Mutations in a minibinder designed against a YbhB/YbcL family protein

The target is a YbhB/YbcL family Raf kinase inhibitor-like protein from Actinomadura.

Target sequence: MDQMTLSSPAFTDGGPIPVTHSHASGDISPELRWSGVPAACRELALSCEDPDAPGGTFVHWMLAGISPDRLRLAAGEERPQIARGRNDFGSLGYGGPEPPAGDPPHRYVFTLYALRWPSGLTSGFSMDDMRTTLTDKVLTTAALVGTYSR

Starting binder sequence: MTFLEILIRAAAARDRALRREMRRLGLKPRKLPSPEYVDKMYEGKIENIENSKDLSPEEKEKRIRHMRRLLDKNRRLLRRAQRKLREREAAQ

This is the structural model for those sequences.
């Protein structure tokens, strides 16, 4: 199979994200696993976004500079070589789900991007930096959706 | 679907890719939120920061300022989306 795929041992696609990965529990990122990275890929990038937030999306996670040879990120993993974007909590790296209490479950879309050229992004990059840099660089994507309510 | 269409015009290429993935996965967009919902979401986040036992007062103020900036941004985006929706409906 030649299609890139993204999964997590922590939750099934479309299923609930464990509370251990929530904002209230300390922003520990879930383990992610992937396969089918195109041979032409020079860099992987990752985002996690809540499209159910008002006014567009709330950005929970942005990563760049992931080696195309990698097949996973461990839960809570941080590496100097992987650039961490500033999420919409104002922090670098992963910020877990924090939907308003009583809302229907929000959807959290994890997207892996295979890039044909290095991004050049360094830690502290913004959502706008990622948007600009990914323009015309994306070979393919894979997505994993989790849900969370409180 | 009209909420998603309005956002596509204003969104960056990354946002367009996200929406394409959502459509590919059969994920339906939700309706345009009310102004009250926008306020509820961000005011709730501010309240959680204020009640944190792990943050210094300086760090609380910094994060609250950030949340207020996001709230203001999202209020403006919502107003723009509502105006564009009304304009499209009037043109049909």
């Amino acid at each position: 199979m030649d299609q890139m795929t993204l999964s997590s041992p922590a939750f099934t696609d479309g299923g609930p994200i464990p509370v251990t990965h929530s904002h209230a529990s300390g922003d520990i990122s879930p383990e992610l696993r992937w396969s089918g990275v195109p041979a032409a890929c020079r860099e992987l990038a990752l985002s996690c976004e809540d499209p159910d937030a008002p006014g567009g999306t709330f950005v929970h996670w942005m990563l760049a500079g992931i080696s195309p040879d990698r097949l996973r990120l461990a839960a809570g993993e941080e590496r100097p070589q992987i650039a961490r974007g500033r999420n919409d909590f104002g922090s670098l790296g992963y910020g877990g789900p924090e939907p308003p209490a009583g809302d229907p479950p929000h959807r959290y879309v994890f997207t892996l991007y295979a890039l044909r050229w290095p991004s050049g992004l360094t830690s502290g990059f913004s959502m706008d930096d990622m948007r600009t840099t990914l323009t015309d660089k994306v070979l393919t994507t894979a997505a994993l959706v989790g849900t969370y309510s409180r | 679907m009209t909420f998603l269409e309005i956002l596509i015009r204003a969104a960056a290429a990354r946002d367009r890719a996200l929406r394409r993935e959502m459509r590919r996965l059969g994920l339906k967009p939700r309706k345009l939120p009310s102004p009250e919902y926008v306020d509820k979401m961000y005011e709730g986040k501010i309240e959680n920061i204020e009640n944190s036992k792990d943050l210094s007062p300086e760090e609380k103020e910094k994060r609250i300022r950030h949340m207020r900036r996001l709230l203001d941004k999202n209020r403006r985006l919502l107003r723009r989306a509502q105006r564009k929706l009304r304009e499209r409906e009037a043109a049909q």

All structures and binding effects described here come from computation, and experiments could show something different.

The first mutant changes K to E at position 28, and predicted affinity decreases relative to the starting design, which serves as the reference. K28 lies in the loop after the binder's first helix, where its backbone forms a hydrogen bond with target R107. The mutant cannot be placed reliably on the target. The contacts do not explain this, since glutamate has the same backbone groups and its charge might even suit a nearby arginine.

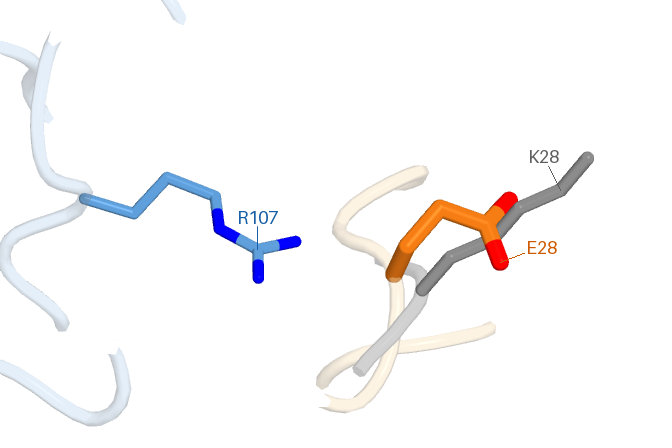
K to E at position 28, overlaid on the reference pose near target R107, with the old side chain in gray, the new one in orange and target residues in blue. Here and below, any dashes link polar atoms that lie close in one sampled model; a bond that most other predictions lack is treated as absent in the text.

With L to F at position 27, in the same loop, predicted binding is essentially unchanged. L27 rests against target V145, whereas F27 lies against target R107 in a shifted pose. Binder K28 loses its hydrogen bond to R107, and binder R30 loses one to the backbone of target P105. The new aromatic contact may offset these losses, but the reference keeps its leucine.

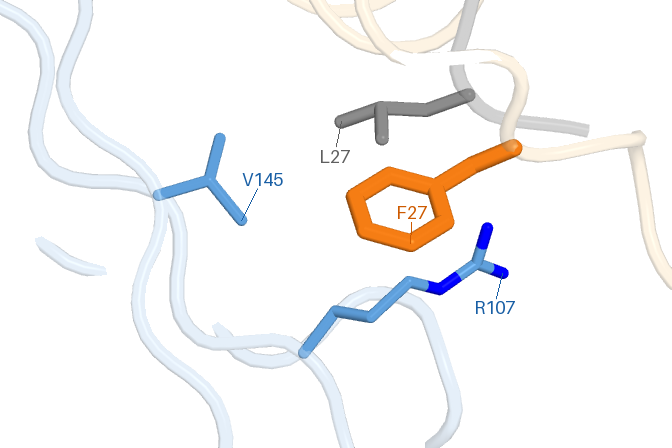
L to F at position 27, with target R107 and V145.

Changing V to E at position 38 is predicted to destabilize the complex severely. V38, in the second helix, makes a nonpolar contact with target P54, and the mutant has no dependable bound arrangement. A proline ring offers nothing to neutralize a carboxylate, so the likely cost is a charge pressed against a hydrophobic surface.

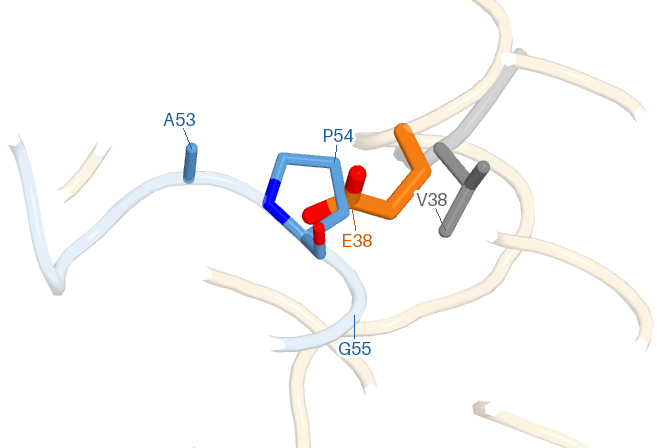
V to E at position 38, overlaid on the reference pose beside target A53, P54 and G55.

Computed binding also goes down sharply for K to V at position 40. In the reference, this second-helix lysine forms a salt bridge with target D103. Valine is short and uncharged and cannot replace that interaction, which plausibly accounts for the model finding no convincing pose.

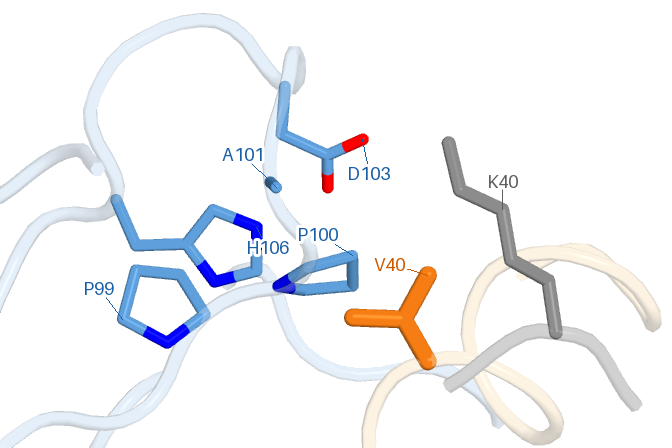
K to V at position 40, overlaid on the reference pose near target P100, A101 and D103.

The mutation N to M at position 74 brings a large decrease in predicted affinity. N74 sits in the third helix, close against G55 in a target loop, and with methionine the binding mode becomes uncertain. Glycine leaves the backbone exposed, a setting that may suit a compact amide better than a longer, nonpolar side chain.

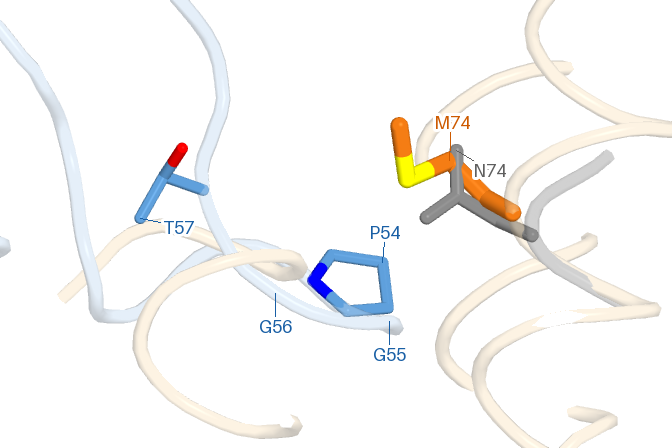
N to M at position 74, overlaid on the reference pose with target P54, G55, G56 and T57.

For L to S at position 18, predicted binding is greatly reduced. L18 extends from the first helix to touch E49 and V109 on the target's strands. The serine mutant yields no trustworthy complex, probably because a small polar side chain leaves uncovered the surface that leucine buries.

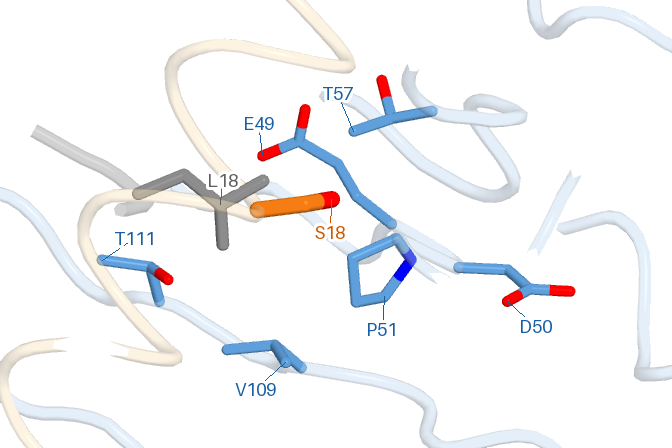
L to S at position 18, overlaid on the reference pose among target E49, P51, T57 and V109.

Reversing a first-helix charge, E to K at position 21, leaves computed binding about level. E21 hydrogen-bonds to target T141 and touches target A143. K21 keeps the A143 contact, adds a hydrogen bond to its backbone, and reaches target V145 and D13, forming a salt bridge with the latter. The pose shifts: binder M22 moves from target P51 to R107 and V145, and binder K28 loses its hydrogen bond to R107. Gains and losses appear to cancel, and the mutation is not retained.

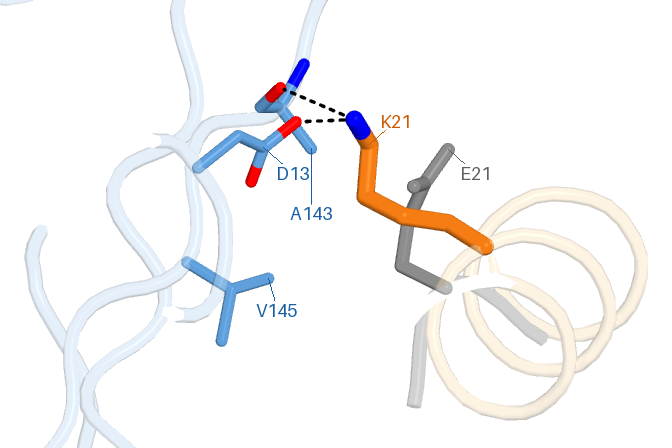
E to K at position 21, with the reference binder overlaid on the new pose near target D13, A143 and V145.

When the mutation is R to W at position 30, predicted affinity falls steeply. R30, in the loop between the first two helices, lies against target D52, forms a salt bridge with it and hydrogen-bonds to the backbone of target P105. No reliable pose emerges for W30. Although tryptophan removes a like charge near target R107, the loss of the D52 pairing and the bulk of the rigid ring presumably matter more.

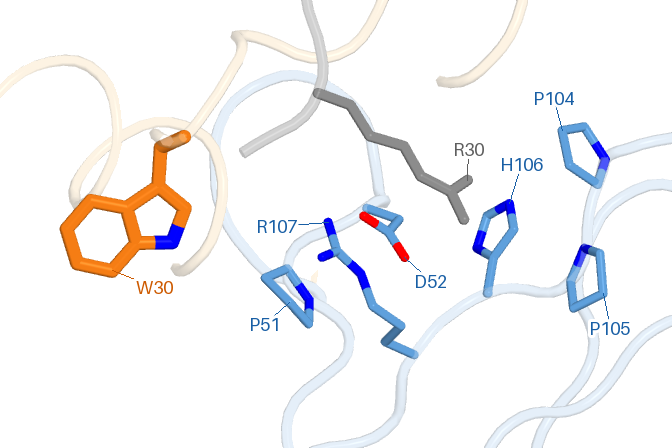
R to W at position 30, overlaid on the reference pose with target D52, P105 and R107.

The mutant with D to N at position 15 shows improved predicted binding. D15, in the first helix, places a negative charge near target E49. N15 is almost the same size but neutral, and it hydrogen-bonds to the backbone of target G55 while touching target T57. Relief of repulsion and the new hydrogen bond probably both contribute, even though binder E21 loses its contact with target A143. This mutant becomes the reference.

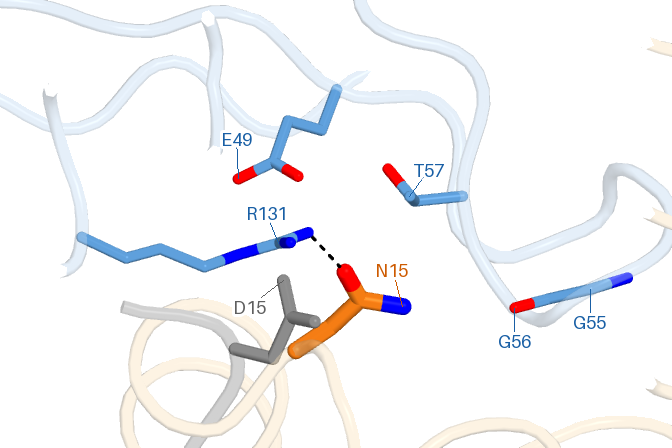
D to N at position 15, with target E49, G55 and T57.

Against the new reference, R to V at position 63 is predicted to destabilize the complex strongly. R63, in the third helix, only grazes target S91, yet the valine mutant cannot be positioned with any certainty. So faint a contact does not explain so large an effect. One possibility is that valine, which is less favorable in helices, disturbs the binder itself.

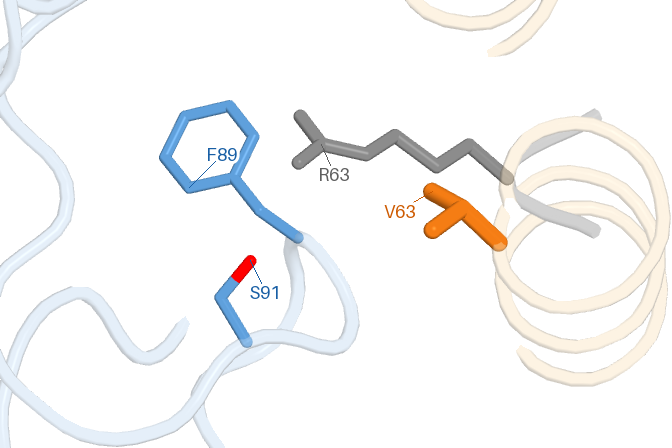
R to V at position 63, with target F89 and S91.

Replacing N with F at position 48 makes computed binding go down by a wide margin. N48, in the second helix, hydrogen-bonds to target E98, and the bound position of the mutant is unresolved. A phenyl ring cannot donate that hydrogen bond and would put a large nonpolar group beside a carboxylate, either of which could explain the drop.

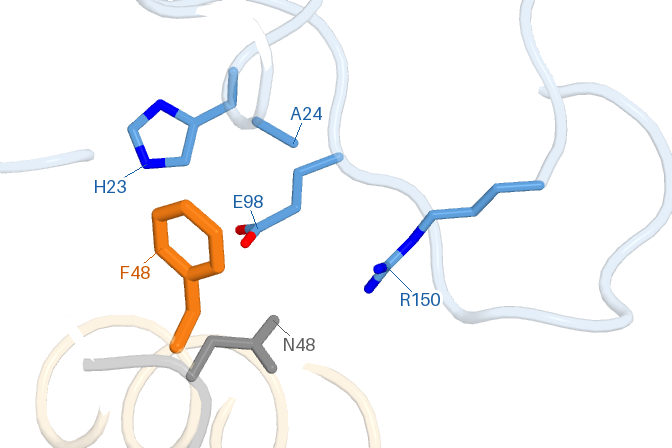
N to F at position 48, with target H23, A24, E98 and R150.

With M to F at position 41, predicted affinity increases. M41 projects from the second helix into a largely nonpolar patch formed by target A53, P54, F58 and P100. F41 preserves these contacts and also reaches target H106, while binder P33 loses touch with target P54. The flat, rigid ring appears to fill this site more completely than methionine does. The mutation joins N15 in the reference.

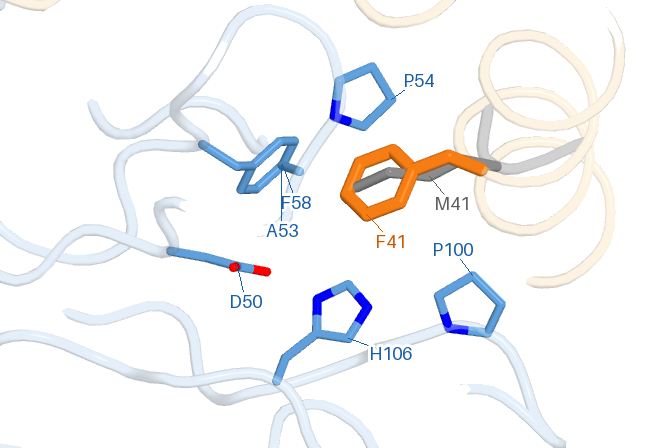
M to F at position 41, with target A53, P54, F58, P100 and H106.

Computed binding goes up for A to L at position 17. A17, in the first helix, has no persistent contact with the target, whereas L17 lies against target R131, presumably along the nonpolar part of its side chain. Binder L18 gains a contact with target T57, and binder P33 returns to target P54. The added packing seems to outweigh a new approach of binder R16 to the like-charged R131. L17 is carried forward with N15 and F41.

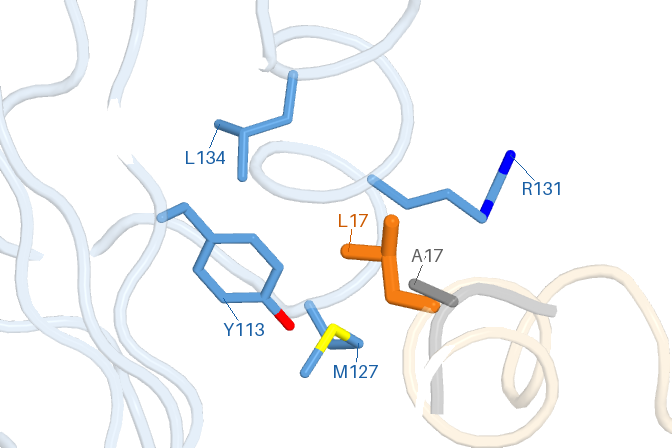
A to L at position 17, with target Y113, M127, R131 and L134.

The mutation R to M at position 14 has little effect on predicted binding. In the current reference, this first-helix arginine forms a salt bridge with target D88, while M14 makes no lasting target contact. Binder L17 gains target L134 as a neighbor, and binder L18 loses target T57. The salt bridge may be worth little, or the extra packing of L17 may compensate. The reference keeps R14.

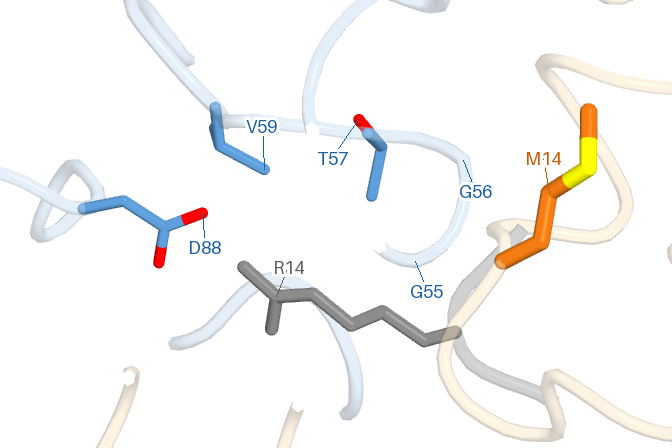
R to M at position 14, with target G55, G56, T57, V59 and D88.

For L to V at position 18, predicted affinity decreases. L18 now touches target E49, P51, T57 and V109, but V18 maintains none of these contacts. The pose shifts, separating binder L17 from target R131 and binder E21 from target T111, and bringing binder T2 against target E49 and P51 and binder F3 against target S47. Together with the serine mutant, this suggests that the site needs the reach of leucine and that nonpolar character alone is insufficient. L18 stays.

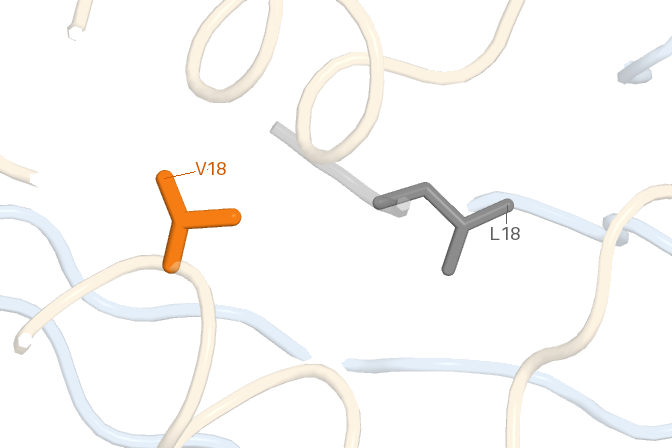
L to V at position 18, with the reference binder overlaid on the new pose and no target residue near enough to be drawn.

The best design overall combines D to N at position 15, A to L at position 17 and M to F at position 41. Its predicted binding is greatly improved over the starting design, and its interface is modelled with confidence.

Final binder sequence: MTFLEILIRAAAARNRLLRREMRRLGLKPRKLPSPEYVDKFYEGKIENIENSKDLSPEEKEKRIRHMRRLLDKNRRLLRRAQRKLREREAAQ

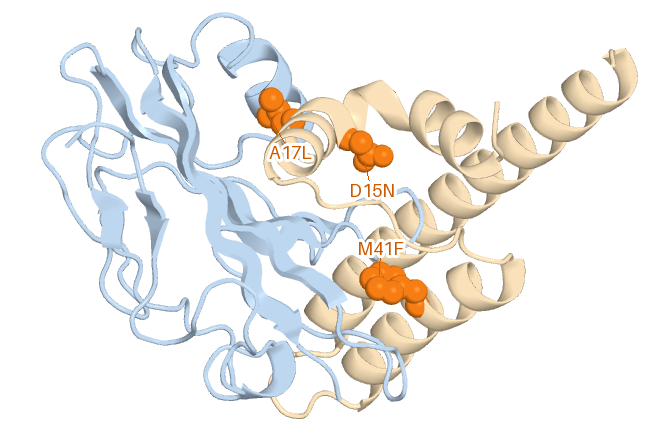
The whole final complex, with the target in pale blue, the binder in pale orange and the side chains that differ from the start as orange spheres.

For this target, the predictions favor nonpolar side chains large enough to fill their sites. These are an aromatic ring at binder position 41 against target A53, P54, F58, P100 and H106, valine at 38 against target P54, leucine at 18 over target E49, P51, T57 and V109, and leucine at 17 against target R131. Around them, the predictions favor polar groups matched to the target's acids and exposed backbone: binder R30 with target D52, K40 with D103, N48 with E98, and the neutral amides N15 and N74 with the backbone of G55. Binder K28 and R63, the latter hydrogen-bonded to target S91 in the final model, are also worth keeping, although the reasons are less clear. Positions 14, 21 and 27 tolerate the substitutions tried. The changes to avoid, according to the predictions, are an acid at 15 or 38, a shorter side chain at 18, and nonpolar replacements for the polar residues at 30, 40, 48, 63 and 74.